Student: A helix of the target, an Immunity protein 63 domain-containing protein from unclassified Pseudodesulfovibrio, presents a phenylalanine around which a nanobody's loops gather.

The target sequence is MKTIKELQNELLRIGQIINANEDYLRIGEGVDVIIDVKIHGDEYHYIVIERGNEQKRIITNSSFELMFLFISSAAFSLSSRYAANNKIPGQDFRRLMFQHYLELLRRIGPRWEKRGQQKIDEILKKYPYEDE

The starting nanobody is QVQLVETGGGLVQAGGSLRLSCVASGGTHRIFIVGWFRQAPGKERDFVAGIIMRNGTTYYQDSVKGRFTISRDNAKNTVYLQMNSLKPEDTAVYYCKAYLGDIPFALFDGHVWGRGTLVTVSS

How does this binder meet that ring?

Tutor: The ring is target Phe76, contacted by Phe32 in the binder's CDR1 loop and by Leu107 and Phe108 in CDR3. Numbering is sequential along each chain and follows no antibody scheme. All structures and effects here are model predictions, untested by experiment. Each variant is compared with the parent, meaning the best design so far.

Student: Binder Asp109, in CDR3, makes a backbone hydrogen bond to target Tyr127. What does Asp109Leu do?

Tutor: Predicted affinity is about the same, and the parent stays. Leucine keeps that bond, which needs no particular side chain, although some contacts elsewhere in CDR3 disappear.

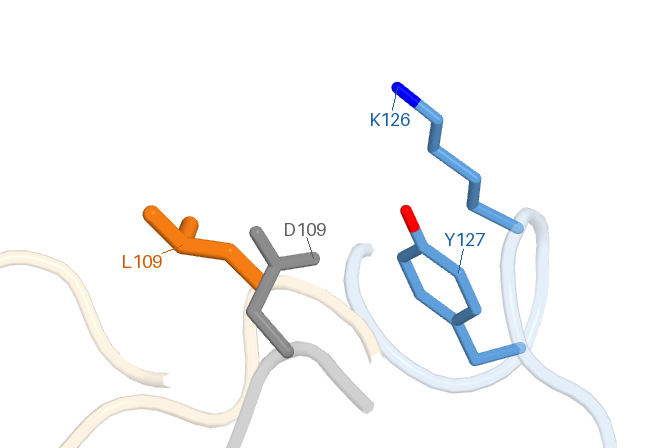
Asp109Leu, with the old side chain in gray, the new one in orange, and target Lys126 and Tyr127 in blue. Dashes in these pictures mark polar contacts in a single prediction; the discussion ignores those that don't recur across predictions.

Student: Binder Tyr59, in CDR2, hydrogen-bonds to target Ser77 and rests against target Arg81. What about Tyr59Asp?

Tutor: It is predicted to bind far worse, and the model cannot place it reliably. An acid near arginine may look attractive, but aspartate probably lacks the reach and surface of tyrosine.

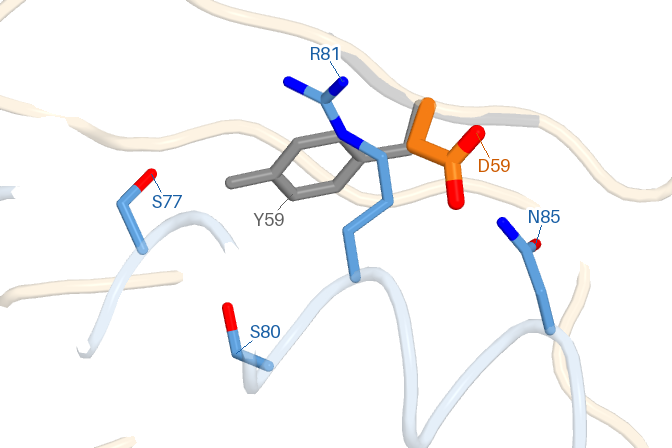
Tyr59Asp laid onto the parent's pose, with target Ser77, Ser80, Arg81 and Asn85.

Student: Binder Ile33, in CDR1, only grazes target Ser80. How does Ile33Tyr fare?

Tutor: It is expected to reduce affinity greatly. No dependable complex emerges, so I can only infer that the large ring is hard to accommodate.

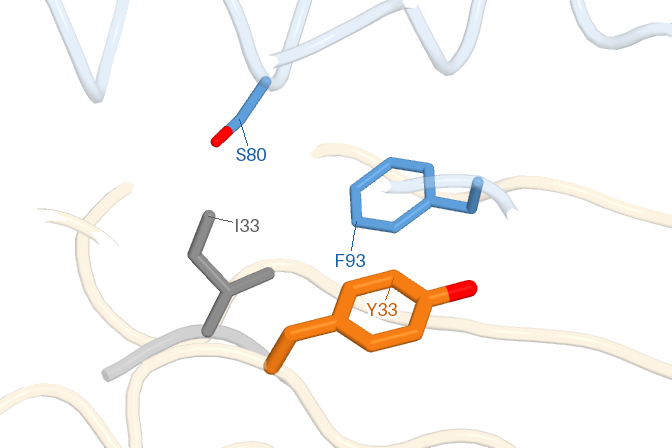
Ile33Tyr beside target Ser80 and Phe93.

Student: Binder Lys97, at the base of CDR3, has no consistent target contact. And Lys97Ile?

Tutor: That variant is a poorer predicted binder, with an uncertain placement. Contacts do not explain this; perhaps the lysine helps shape the loop.

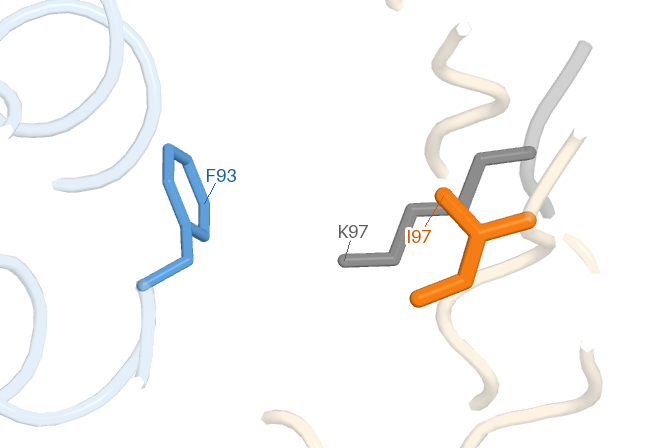
Lys97Ile with target Phe93.

Student: Returning to binder Ile33 and its faint contact with target Ser80, what does Ile33Val do?

Tutor: It is predicted to bind about as well, so the parent is kept. Valine makes no persistent target contact, suggesting that the touch on Ser80 matters little and that a smaller side chain fits more easily than a ring.

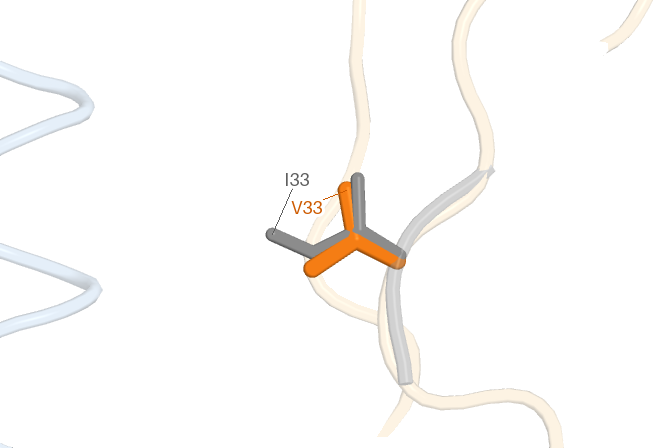
Ile33Val, with the parent laid onto the variant's pose and no target residue near enough to draw.

Student: Tyr59Glu puts a longer acid where the binder's tyrosine meets target Ser77 and Arg81. What follows?

Tutor: It is predicted to impair binding. The binding geometry is unresolved, but the longer acid apparently cannot stand in for the ring and hydroxyl either.

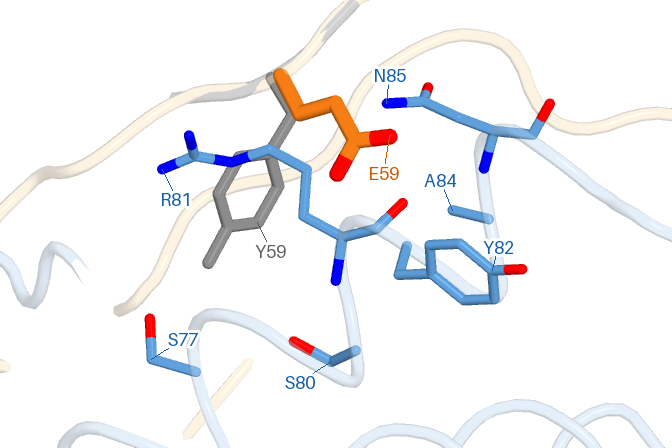
Tyr59Glu laid onto the parent's pose, near target Ser77, Arg81, Tyr82 and Ala84.

Student: And Tyr59Arg, with a positive charge replacing that same tyrosine?

Tutor: It is less likely to bind, by the model, and finds no convincing position. Since both charges do poorly, losing tyrosine is the simplest explanation.

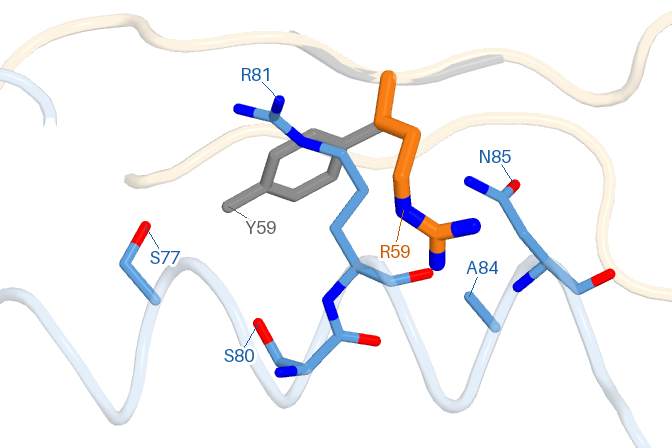
Tyr59Arg laid onto the parent's pose, near target Ser77, Arg81 and Ala84.

Student: Tyr59His offers target Ser77 and Arg81 a different polar ring. How does it compare?

Tutor: It is predicted to bind worse, again without a trustworthy arrangement. A ring alone seems insufficient; tyrosine's length or larger nonpolar face may matter.

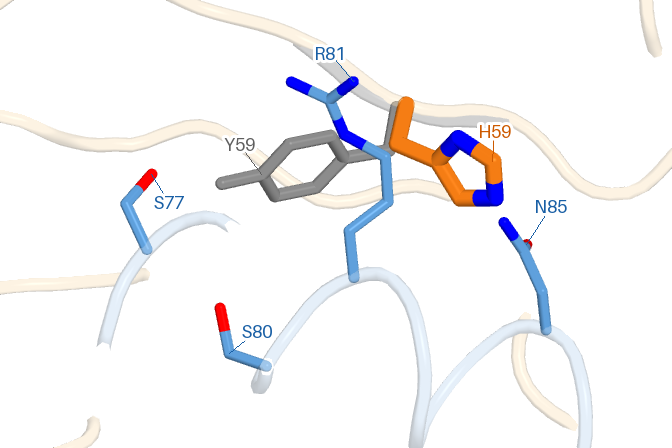
Tyr59His laid onto the parent's pose, with target Ser77, Ser80 and Arg81.

Student: Binder Ile52, in CDR2, lies against target Tyr24 and Ser77. What happens with Ile52Tyr?

Tutor: The substitution is expected to reduce affinity. The model settles on no clear complex, possibly because tyrosine crowds a spot that suits the compact isoleucine.

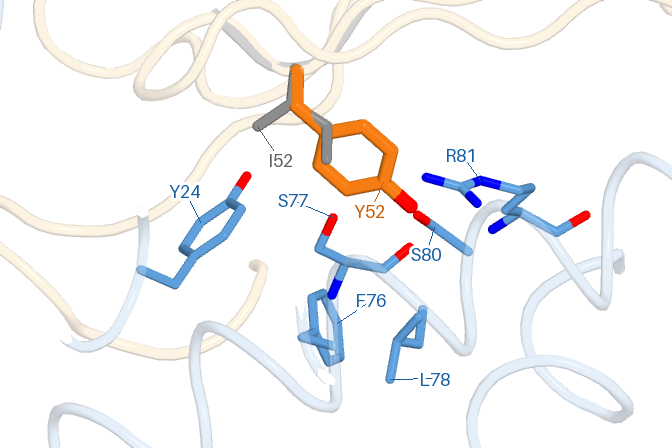
Ile52Tyr laid onto the parent's pose, among target Tyr24, Phe76, Ser77 and Arg81.

Student: Binder Gly110, in CDR3, just brushes target Tyr127. What about Gly110Val?

Tutor: It is a much poorer predicted binder, and its placement is unreliable. Glycine takes little room and allows unusual backbone angles, and the loop may need either property.

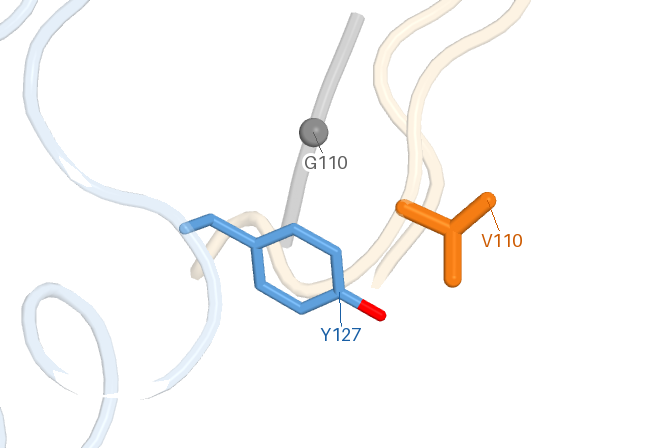
Gly110Val beside target Tyr127.

Student: Binder Phe108 sits among target Phe76, Arg94, Met97 and Phe98. What does Phe108Leu do?

Tutor: It is expected to enhance affinity greatly, and this variant becomes the parent. Leucine keeps target Phe76, Arg94 and Met97 and reaches Phe93, while binder Leu107 takes over the contact with Phe98. Binder Phe105 gains a backbone hydrogen bond to target Ser72, and binder Asp109 trades its bond to target Tyr127 for contact with Ile123. A smaller, still hydrophobic side chain probably lets the loop seat better.

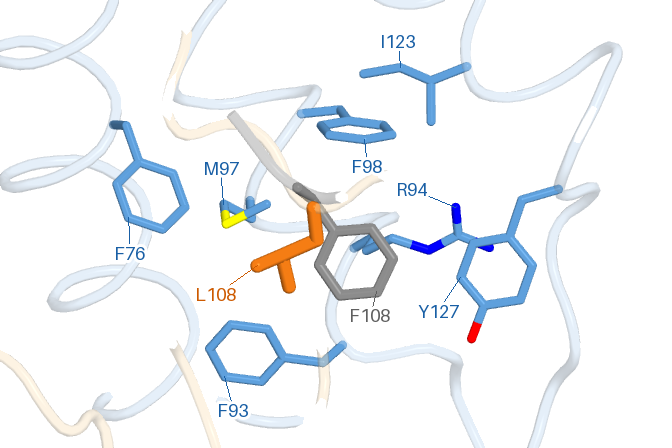
Phe108Leu among target Phe76, Phe93, Arg94, Met97 and Phe98.

Student: In this parent's CDR3, Asp102 forms a salt bridge with target Lys56. How does Asp102Tyr fare?

Tutor: It is predicted to impair binding. Tyrosine leans on Lys56 but cannot pair with its charge. Binder Ile103 loses target Val48, and binder Phe105 loses target Phe68 and the Ser72 bond while gaining Ile58. The salt bridge may hold this stretch in place.

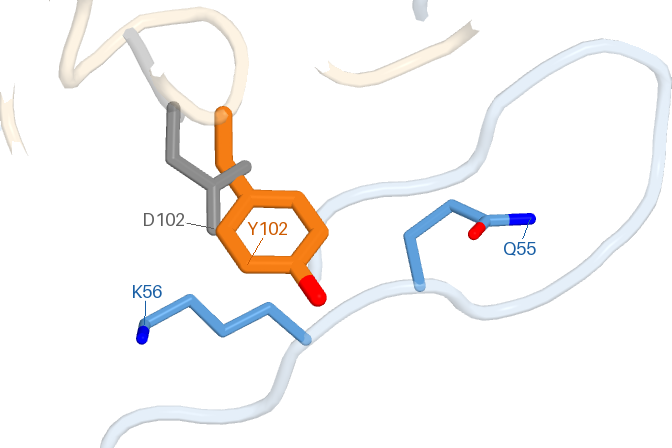
Asp102Tyr with target Gln55 and Lys56.

Student: Binder Gly110 still hardly reaches target Tyr127. And Gly110Thr?

Tutor: That variant is predicted to bind worse, even though threonine makes fuller contact with Tyr127. The contacts do not account for it. Threonine and valine both branch close to the backbone, so both may strain the loop.

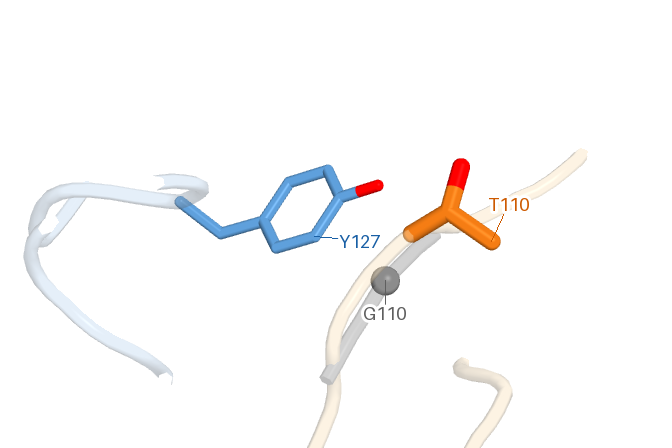
Gly110Thr beside target Tyr127.

Student: Binder Tyr59 sits differently in this parent, against target Ala84, Lys87 and Phe93. What does Tyr59Arg do here?

Tutor: It is expected to reduce affinity sharply. Arginine still touches Lys87 and Phe93, but brings its positive charge close to the lysine's. Binder Phe47 also loses target Lys87, and binder Leu107 loses target Phe98. Repulsion plausibly adds to the cost of removing tyrosine.

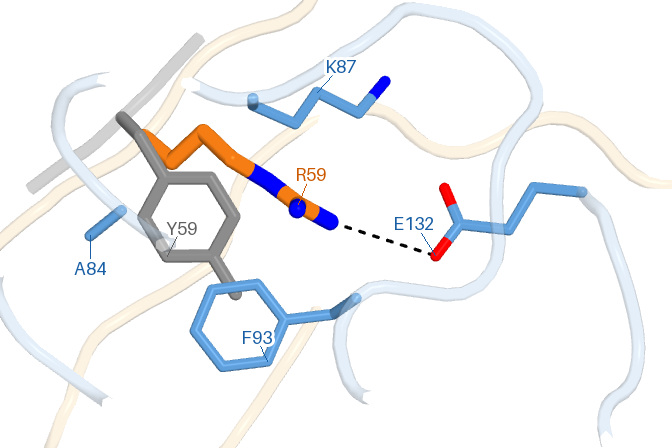
Tyr59Arg with target Ala84, Lys87, Phe93 and Glu132.

Student: What about the opposite charge, Tyr59Asp, where the tyrosine meets target Lys87?

Tutor: It is far less likely to bind, by the model, which gives it no well-defined position. As before, the site seems to need tyrosine's shape more than a complementary charge.

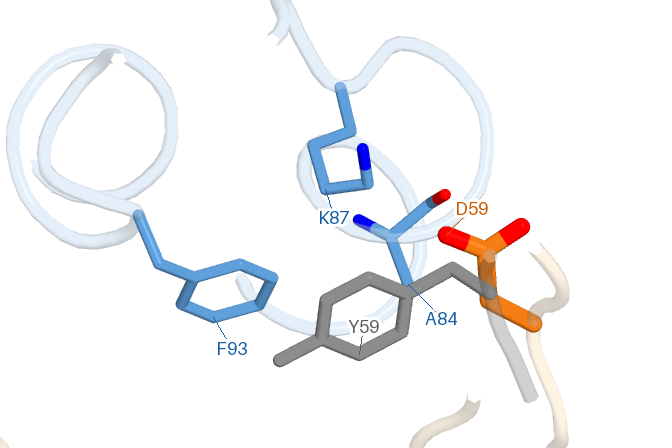
Tyr59Asp with target Ala84, Lys87 and Phe93.

Student: Binder Asn55, in CDR2, rests against target Arg81. What comes of Asn55Asp?

Tutor: It is predicted to improve binding and joins Phe108Leu in the parent. Aspartate forms a salt bridge with Arg81, although binder Thr57 loses its hydrogen bond to that arginine, and binder Phe105 now touches target Ser72 without bonding to it. The likely benefit is an added charge pair with almost no change in shape.

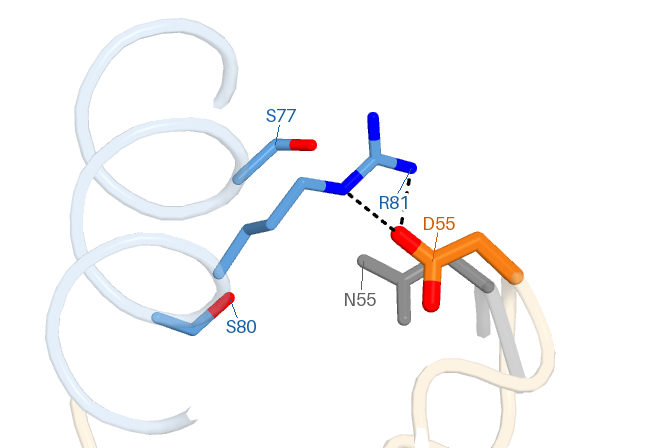
Asn55Asp with target Ser77, Ser80 and Arg81.

Student: Binder Ala106, in CDR3, contacts target Phe76. What does Ala106Gly do?

Tutor: Expected affinity is essentially unchanged, so the parent keeps alanine. Glycine only skims Phe76, and binder Pro104 loses its backbone hydrogen bond to target Ser73. The methyl group apparently contributes little overall.

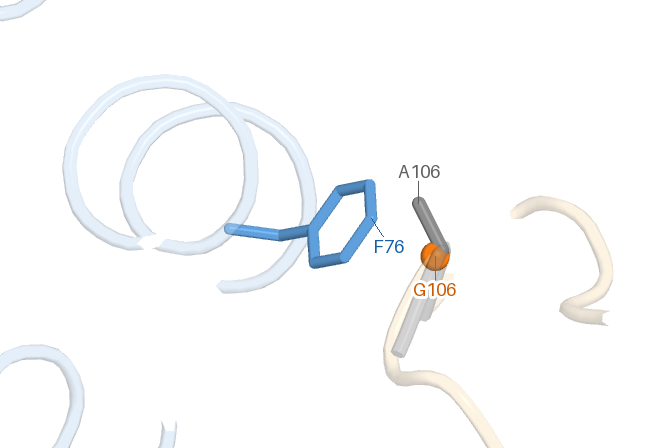
Ala106Gly beside target Phe76.

Student: Besides that bond to target Ser73, binder Pro104 in CDR3 touches target Tyr46, Ile58 and Leu69. How does Pro104Ala compare?

Tutor: It is a better predicted binder and becomes the parent. Alanine exchanges proline's contacts for a backbone hydrogen bond to target Tyr46 and contact with Lys56. Binder Phe105 regains its bond to target Ser72, and binder Ala106 meets target Ser73. Binder Ile103 now lies against Lys56 instead of bonding to it, and binder Leu107 leaves target Lys119. Removing the proline ring frees a backbone NH and loosens the chain, which may let the loop settle more favorably.

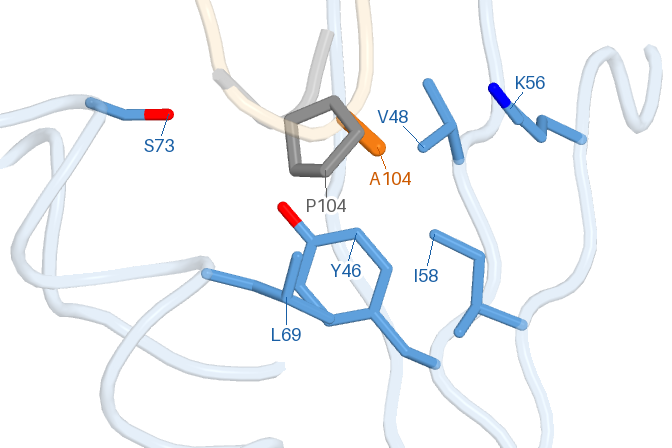
Pro104Ala among target Tyr46, Lys56, Ile58, Leu69 and Ser73.

Student: Which design is best overall?

Tutor: The one carrying Asn55Asp, Pro104Ala and Phe108Leu, which is predicted to bind far better than the start and has a confidently modelled interface.

Its sequence is QVQLVETGGGLVQAGGSLRLSCVASGGTHRIFIVGWFRQAPGKERDFVAGIIMRDGTTYYQDSVKGRFTISRDNAKNTVYLQMNSLKPEDTAVYYCKAYLGDIAFALLDGHVWGRGTLVTVSS

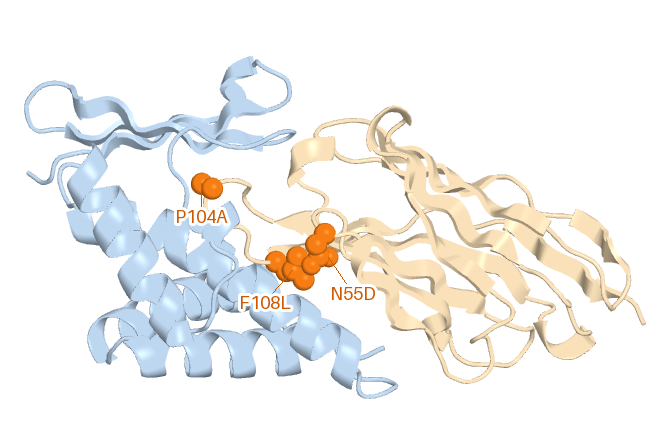
The whole final complex, with the target in pale blue, the binder in pale orange, and side chains that differ from the start as orange spheres.

Student: So what does this target want from a binder?

Tutor: The predictions favor a hydrophobic CDR3 fitted to the helices around target Phe76. Binder Leu108 meets target Phe76, Phe93, Arg94 and Met97, and leucine is strongly preferred there to phenylalanine. Binder Phe105 covers target Phe68, Leu69 and Lys119, while binder Leu107 covers target Phe98, Tyr101 and Ile123, though no variant tests those two positions.

Around that core, they favor aspartates at binder positions 55 and 102, paired with target Arg81 and Lys56 respectively, and tyrosine at binder position 59, against target Ala84, Lys87 and Phe93. Within the binder's CDR3, alanine is preferred to proline at 104, and glycine to valine or threonine at 110.

In the binder, the predictions argue against charged residues or histidine at 59, tyrosine at 33, 52 or 102, and isoleucine in place of Lys97. Ile33Val, Ala106Gly and Asp109Leu appear tolerated in their respective parents, but bring no predicted gain.